The target was a class II aldolase/adducin family protein from Alicyclobacillaceae.

Target sequence: MHAAVYRERASVGSVIHTHAPHATVFAVAHQPIPIVYEPLVRFGVTETIPVVPWAPRGSDASVNGIIDIVKGHPGVSAVLLANHGVLMFSRSPVEAVQLLATLDEAAELILNARLIGGEKPLPNEAFGQIEQRMREFAGAEK

Starting minibinder sequence: RLYEVMIEIPGSQFLEELIDENGRTYYRLYYRAADGEIRTWDFSRFEDRVEKAQALFEAFEASQ

The predicted pose of the binder on its target:
């Protein structure tokens, strides 16, 4: 990952831990959340949301498990804490709240889609196309 | 602690949802101040702490 993008997450950022109900279902089920909902991609979320193995809250094992997953997935925007909840990373508190709400909406849609045949992936080219369009919007606003 | 790792950089924030001894949800915001000390605020409503967290974030950005 380019240092500028990673530096924004590491320099000054917002992290939210919550028990968002639909995303937490995936945490309880030990299932990653696939990225199939375009509004998430508009926030720059393109990597599957991984599951961190369970460990006692506050333990070194719990902290190290989260760090290891984040290090192995430097572009990840959130992780599922097995049997517990969600940890969301963002550049600002308002953005973190918006992203969390969108992630939980995506999780709800996936759960419901699995009742009628299961979710389908976005085409591989869609991530780049959405990313390019979002850069165009950001440039126009500034 | 997780919050310590997540807010190593001054100005960074960690907001977590917690359950008190009576089973009620509350929220704790952790903030690493410029002096390196960790400050905390407890809130009963998610909306209240988002506003506080954003205000702290904006105040820190303005000081840079």
């Amino acid at each position: 990952m380019h240092a500028a993008v990673y530096r924004e997450r590491a320099s000054v950022g917002s992290v939210i831990h919550t028990h968002a109900p639909h995303a937490t279902v995936f945490a309880v089920a030990h299932q990653p959340i696939p990225i199939v909902y375009e509004p998430l991609v508009r926030f720059g979320v393109t990597e599957t949301i991984p599951v961190v193995p369970w460990a006692p809250r506050g333990s070194d094992a719990s902290v190290n498990g989260i760090i290891d997953i984040v290090k192995g997935h430097p572009g990840v925007s959130a992780v599922l804490l097995a049997n517990h909840g969600v940890l969301m990373f963002s550049r600002s508190p308002v953005e973190a709240v918006q992203l969390l709400a969108t992630l939980d909406e995506a999780a709800e849609l996936i759960l419901n889609a699995r009742l009628i045949g299961g979710e389908k992936p976005l085409p591989n080219e869609a991530f780049g196309q959405i990313e390019q369009r979002m850069r165009e919007f950001a440039g126009a606003e500034k | 602690r997780l919050y310590e790792v997540m807010i190593e950089i001054p100005g960074s924030q960690f907001l977590e949802e917690l359950i008190d001894e009576n089973g009620r949800t509350y929220y704790r915001l952790y903030y690493r101040a410029a002096d390196g000390e960790i400050r905390t605020w407890d809130f009963s409503r998610f909306e209240d702490r988002v506003e506080k967290a954003q205000a702290l974030f904006e105040a820190f950005e303005a000081s840079q």

All structures and effects on binding described here were predicted by computer rather than measured.

## Trial 1: V5E + I9Q

According to the prediction, the V5E + I9Q variant bound the target better than the starting design. In the binder's first helix, V5 had rested against target I67, and the longer E5 reached both I67 and V63. Although glutamate ends in a charge, its carbon stem can lie against hydrophobic side chains like these.

In the binder's first strand, I9 had grazed target A10 and V12, whereas the polar Q9 grazed target S11. Binder E17 also lost its contact with target H19. The mutations arrived together, so neither could be given the credit alone. This variant became the working design.

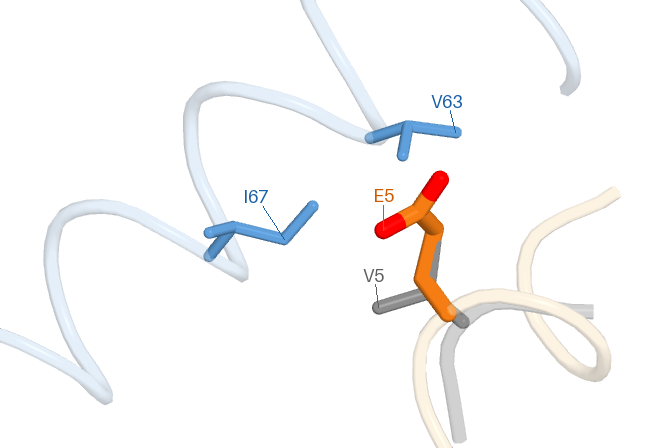
V5E is shown beside target V63 and I67, with the old side chain in gray, the new one in orange and the target's residues in blue. Each close-up shows one of several predicted models, with close polar atoms joined by dashes; the text counts only contacts that most of the models share.

## Trial 2: L15M + A53Q

For L15M + A53Q, the predicted change in binding was a decrease. L15, in the binder's first strand, had made backbone hydrogen bonds with target V15 and H17 while its side chain lay against target I16. A53, in the binder's second helix, had sat against target P93.

The variant could not be placed reliably on the target, leaving no new contacts to examine. Glutamine may have been too bulky for a space that suited alanine, or flexible methionine may have fitted less well than leucine. The working design stayed as it was.

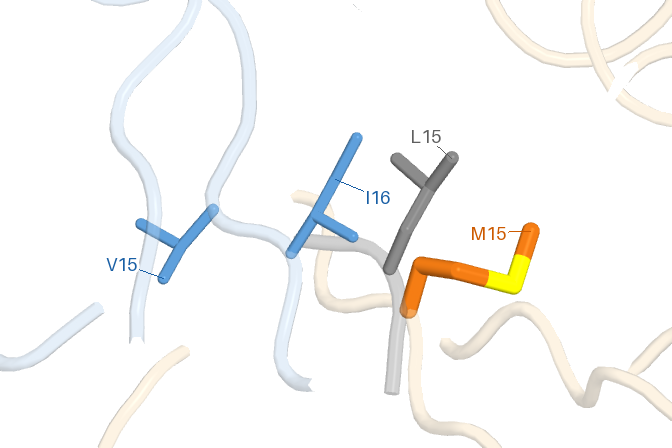
The binder's L15M mutation is shown with target V15 and I16.

## Trial 3: E8S

The mutation E8S left the binder's modelled hold on the target about the same. E8 lay in a binder loop and had no consistent contact with the target, and the smaller, uncharged S8 only brushed target Y6. Neither side chain seemed to contribute much to the interface, and the working design kept E8.

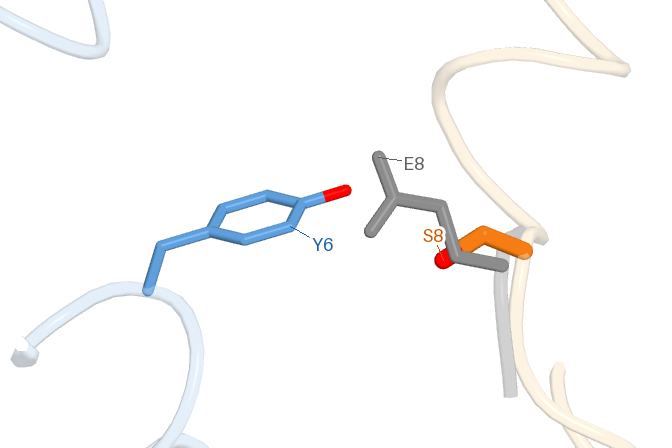
The binder's E8S mutation is shown near target Y6.

## Trial 4: Q9L

With Q9L, the design was predicted to be a far poorer binder than the working design. Binder Q9 had made only light contact with target S11, yet replacing its polar amide with a branched hydrocarbon left the complex without a dependable arrangement. So slight a contact did not explain so large a loss. The mutation was not kept in this trial.

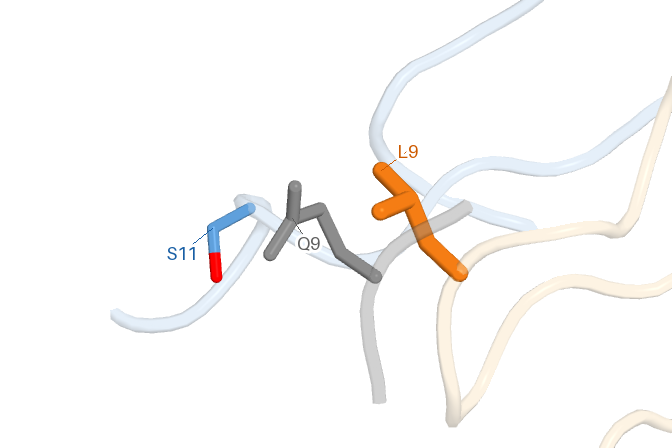
The binder's Q9L mutation is shown next to target S11.

## Trial 5: F14R

When given F14R, the binder was expected to bind much less strongly. F14, in the binder's first strand, had set its ring against V15 and L87, hydrophobic residues in the target's strands. No trustworthy placement emerged for the arginine variant. A charged group is costly to remove from water, and this patch probably offered little to repay that cost or to make up for the missing ring. The working design retained F14.

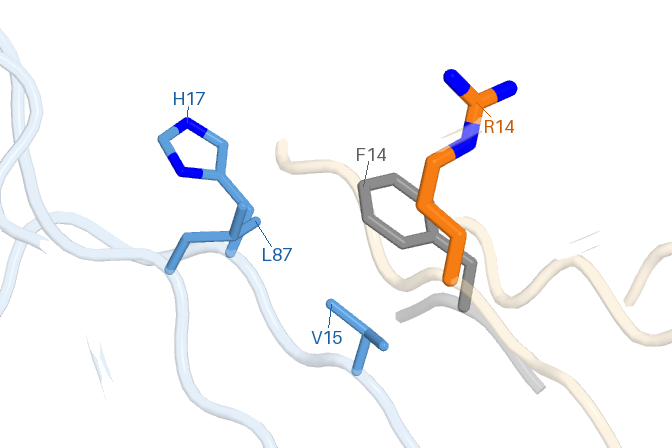
F14R is shown with target V15, H17 and L87, with the variant laid onto the earlier design's pose.

## Trial 6: Q54W

The prediction had the Q54W variant binding worse than the working design. Q54, in the binder's second helix, had both leaned on target V94 and formed a hydrogen bond to its backbone. W54 still lay against that residue but lacked the bond.

Elsewhere, binder L2, E17 and F46 gained contacts with target L87, H19 and L100, respectively, while binder V50 parted from target V97. The added contacts apparently did not compensate for what was lost, and the mutation was dropped.

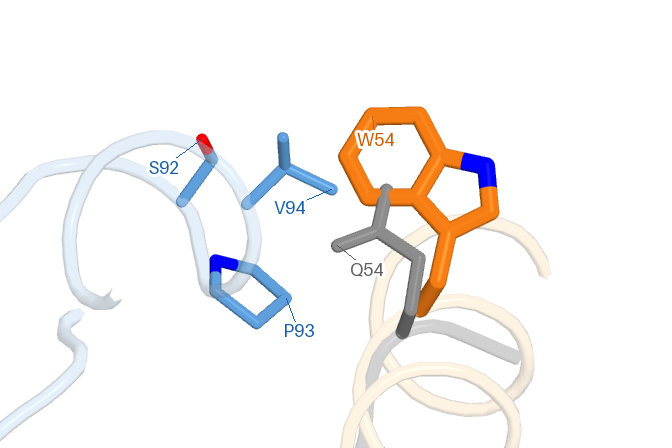
The binder's Q54W mutation is shown with target S92, P93 and V94.

## Trial 7: P10I

The computed change in binding for P10I was a large decrease. P10, early in the binder's first strand, had only skimmed target V12, and the isoleucine variant had no reliable position on the target. The old contact did not account for the result. Proline restricts the backbone, so it may have helped shape the stretch that paired with the target's strand. P10 stayed in the working design.

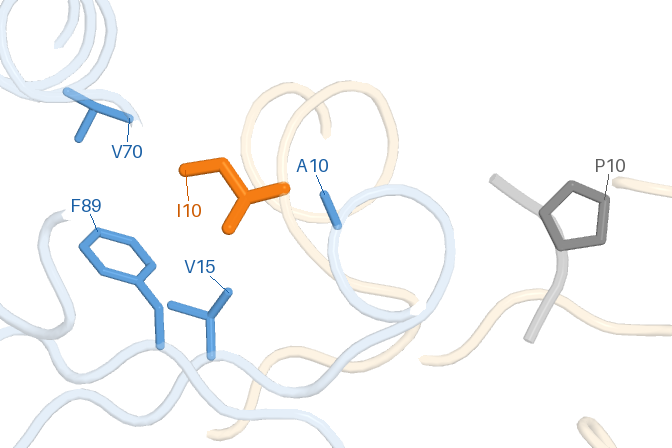
P10I is shown among target A10, V15, V70 and F89, with the variant superimposed on the earlier design's pose.

## Trial 8: Q54S

The mutation Q54S loosened the binder's predicted hold on the target. The short serine made only glancing contact with target P93 and V94, and the hydrogen bond to the V94 backbone disappeared. Binder L2 gained a contact with target L87, while binder V50 again lost target V97.

A larger and a smaller side chain had now given up the same interactions. This suggested that glutamine combined a suitable reach with a suitable hydrogen-bonding group, and the working design kept Q54.

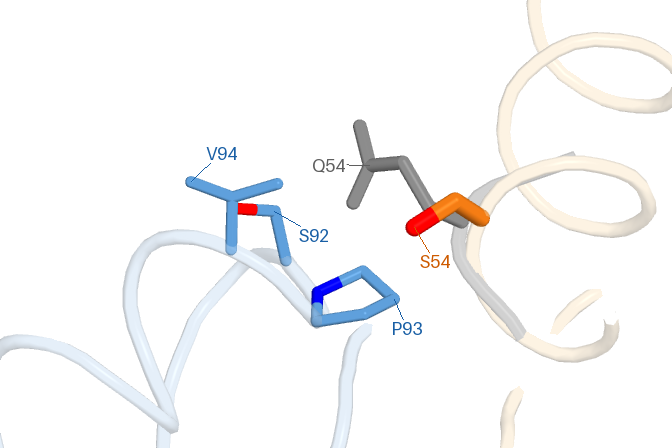
The binder's Q54S mutation is shown beside target S92, P93 and V94.

## Trial 9: R1A + E17K

R1A + E17K made what was likely a poorer binder, according to the model. R1, at the binder's amino terminus, had no lasting contact with the target. Binder E17 had paired through its backbone with target H17, and had both touched and hydrogen-bonded to target T18.

How the variant would sit on the target remained uncertain. Reversing a charge within the interface was the more plausible cause, but neither mutation was tested alone. Both were set aside.

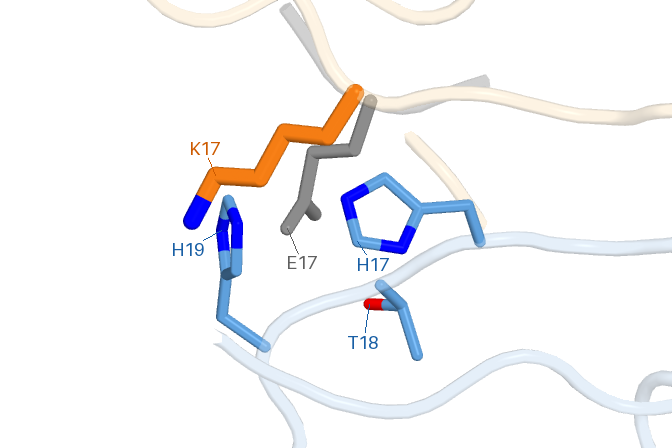
E17K is shown with target H17, T18 and H19, with the variant laid onto the earlier design's pose.

## Trial 10: F14L

Once it carried F14L, the binder was expected to bind less strongly. Binder F14 had reached both V15 and L87 on the target, whereas L14 met only V15. Leucine preserved the hydrophobic character of the position, so the loss suggested that the size and flat shape of the ring mattered too. The working design was unchanged.

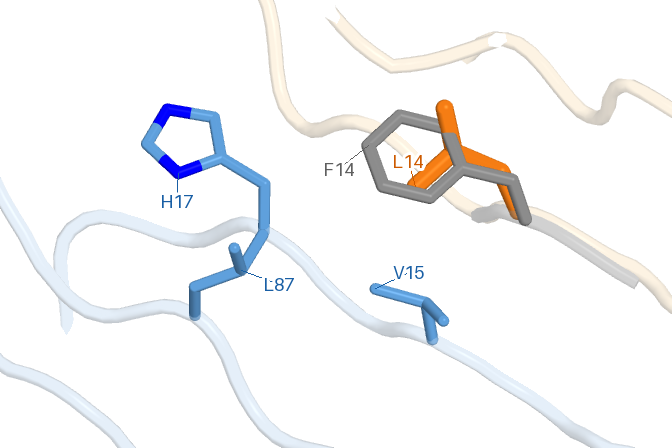
The binder's F14L mutation is shown with target V15, H17 and L87.

## Trial 11: Q9N + L15F

According to the prediction, the Q9N + L15F variant bound worse than the working design. Shortening binder Q9 to asparagine exchanged a faint contact with target S11 for an equally faint one with target Y6. Binder F15 kept the backbone hydrogen bonds to target V15 and H17, still lay against target I16, and now reached target P93 as well.

Backbone pairing can survive a substitution because it does not use side-chain atoms. These contacts gave no clear reason for the decline, and neither mutation was carried forward.

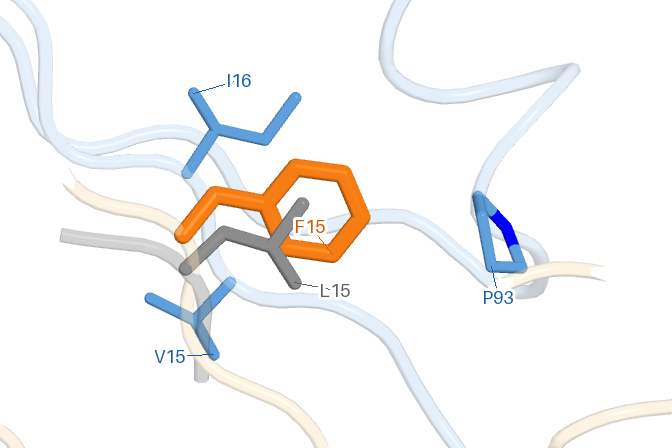
The binder's L15F mutation is shown with target V15, I16 and P93.

## Trial 12: F14S

For F14S, the predicted change in binding was a steep decrease. Binder F14 had covered target V15 and L87, and with serine in its place the model found no convincing way to assemble the complex. A small polar side chain probably could not cover that hydrophobic surface. This agreed with the milder loss for leucine, which had preserved part of the contact. F14 remained in the working design.

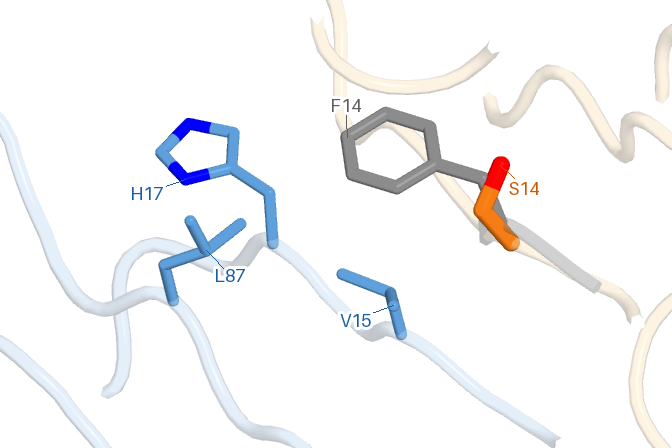
The binder's F14S mutation is shown near target V15, H17 and L87.

## Trial 13: E16D

The mutation E16D made the binder's predicted hold on the target far tighter. E16, in the binder's first strand, had merely brushed target H17, whereas D16 formed a salt bridge with target R57. Binder S12 also came against target G13 and binder E17 regained target H19, while binder F60 lost its contact with target V12.

Aspartate carries the same charge as glutamate on a side chain one carbon shorter. The gain therefore probably came from placement, with the shorter residue presenting its carboxylate more favorably to the arginine. This variant became the working design.

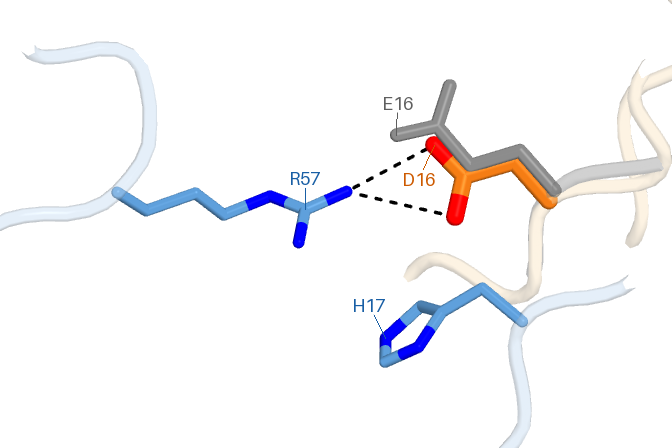
The binder's E16D mutation is shown with target H17 and R57.

## Trial 14: Q9L + R49M

With Q9L + R49M, the design was predicted to be a better binder than the working design. Binder Q9, which by now grazed target Y6, gave way to a leucine that settled against target S11. In the binder's second helix, R49 had lightly touched target I16, while the uncharged M49 made no persistent contact. Binder S12 traded its packing against target G13 for a hydrogen bond to that residue's backbone. Binder M6 lost target V15, and binder E17 lost its hydrogen bond to target T18.

Q9L alone had been strongly unfavorable in trial 4, so its effect appeared to depend on context. The difference could have come from R49M, from the binder's newly acquired D16, or from both. Q9L and R49M were carried into the working design together.

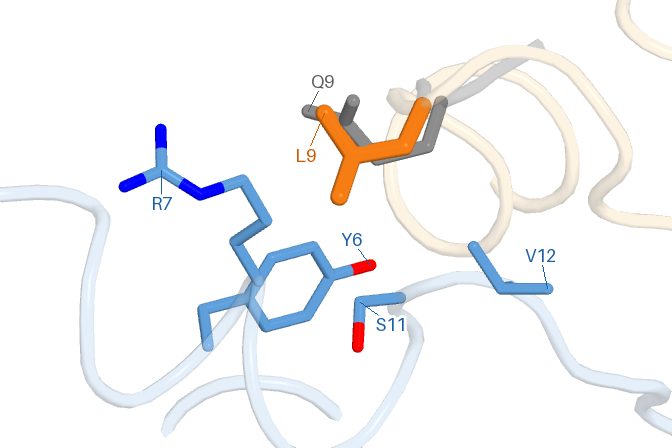
The binder's Q9L mutation is shown with target Y6, R7, S11 and V12.

## Trial 15: F14V

When given F14V, the binder was expected to bind far less strongly. In the working design, F14 lay against target V15, H17 and L87. V14 had no stable contact with the target, and the binder as a whole sat differently. Valine is hydrophobic and generally suits strands, but it was probably too short to stand in for the ring. The mutation was discarded.

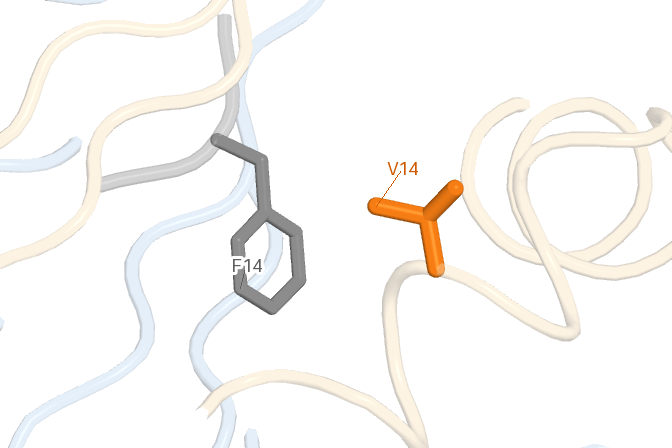
F14V is shown with the old binder laid onto the new pose, where no target residue is close enough to be drawn.

## Trial 16: M6F + F14L

The prediction had the M6F + F14L variant binding far worse than the working design. In the binder's first helix, M6 had rested on target Y6, whereas F6 lay against target V15. Binder L14 lost target V15 and only skimmed target H17 and L87, and the binder adopted a different position.

A ring supplied from the helix apparently did not replace the one removed from the strand. F14L alone had cost less, but in an earlier working design, so the larger loss could not be assigned firmly to M6F. Neither mutation was kept.

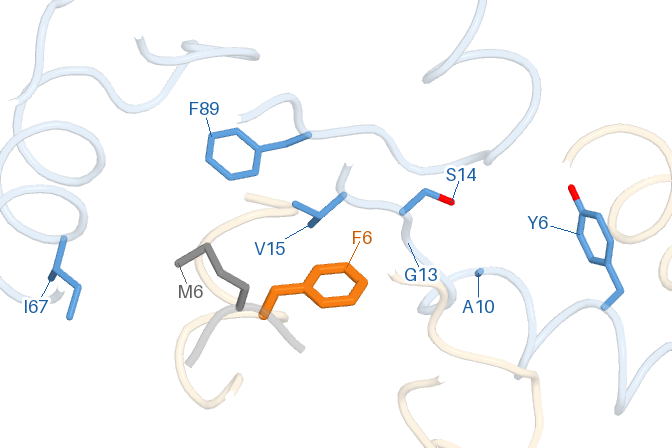
The binder's M6F mutation is shown among target Y6, A10, G13, S14, V15, I67 and F89.

## The final design and what the target favored

The best design overall came from trial 14. It differed from the start by V5E + I9L + E16D + R49M and was predicted to bind far better, with a confidently modelled interface.

Final sequence: RLYEEMIELPGSQFLDELIDENGRTYYRLYYRAADGEIRTWDFSRFEDMVEKAQALFEAFEASQ

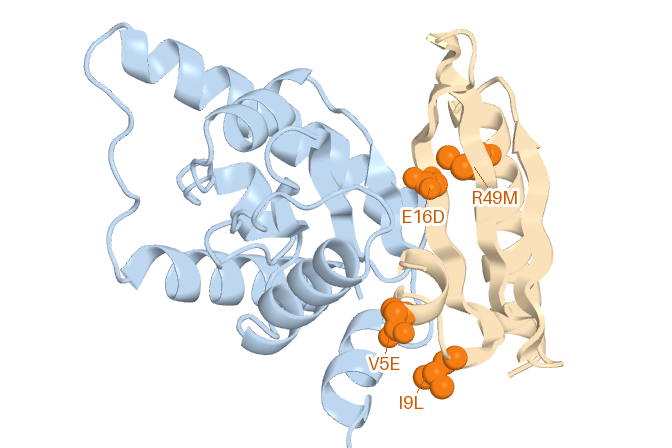
The whole final complex is shown with the target in pale blue, the binder in pale orange and the side chains that differ from the start as orange spheres.

The predictions favored a binder that laid a strand alongside the target's own, with the backbones of binder Q13, L15 and E17 hydrogen-bonded to target G13, V15 and H17. On that strand, the clearest preference was for a large aromatic side chain at position 14, covering target V15, H17 and L87. A short acidic residue was favored at binder position 16, within reach of target R57. Binder L15 supplied a hydrophobic contact with target I16, and binder E17 lay against target T18 and H19, hydrogen-bonding to the latter.

The helices completed the modelled interface. In the first, binder L2, E5 and M6 offered nonpolar surface to target I66, L87, I67 and Y6. In the second, the binder's hydrophobic F46 and V50 met target V97, its small A53 and aromatic F57 met the region around target P93, and its E61 formed a salt bridge with target R91, though most of these positions were never varied. Glutamine was preferred at binder position 54, where it could bond to the backbone of target V94.

The predictions argued against making binder F14 smaller, polar or charged, replacing P10 with isoleucine, or exchanging Q54 for a residue that lost its hydrogen bond. Changes at binder L15, E17 and A53 were also disfavored, though each was tested only as part of a pair. Leucine at binder position 9 was favored only in the company of D16 and M49.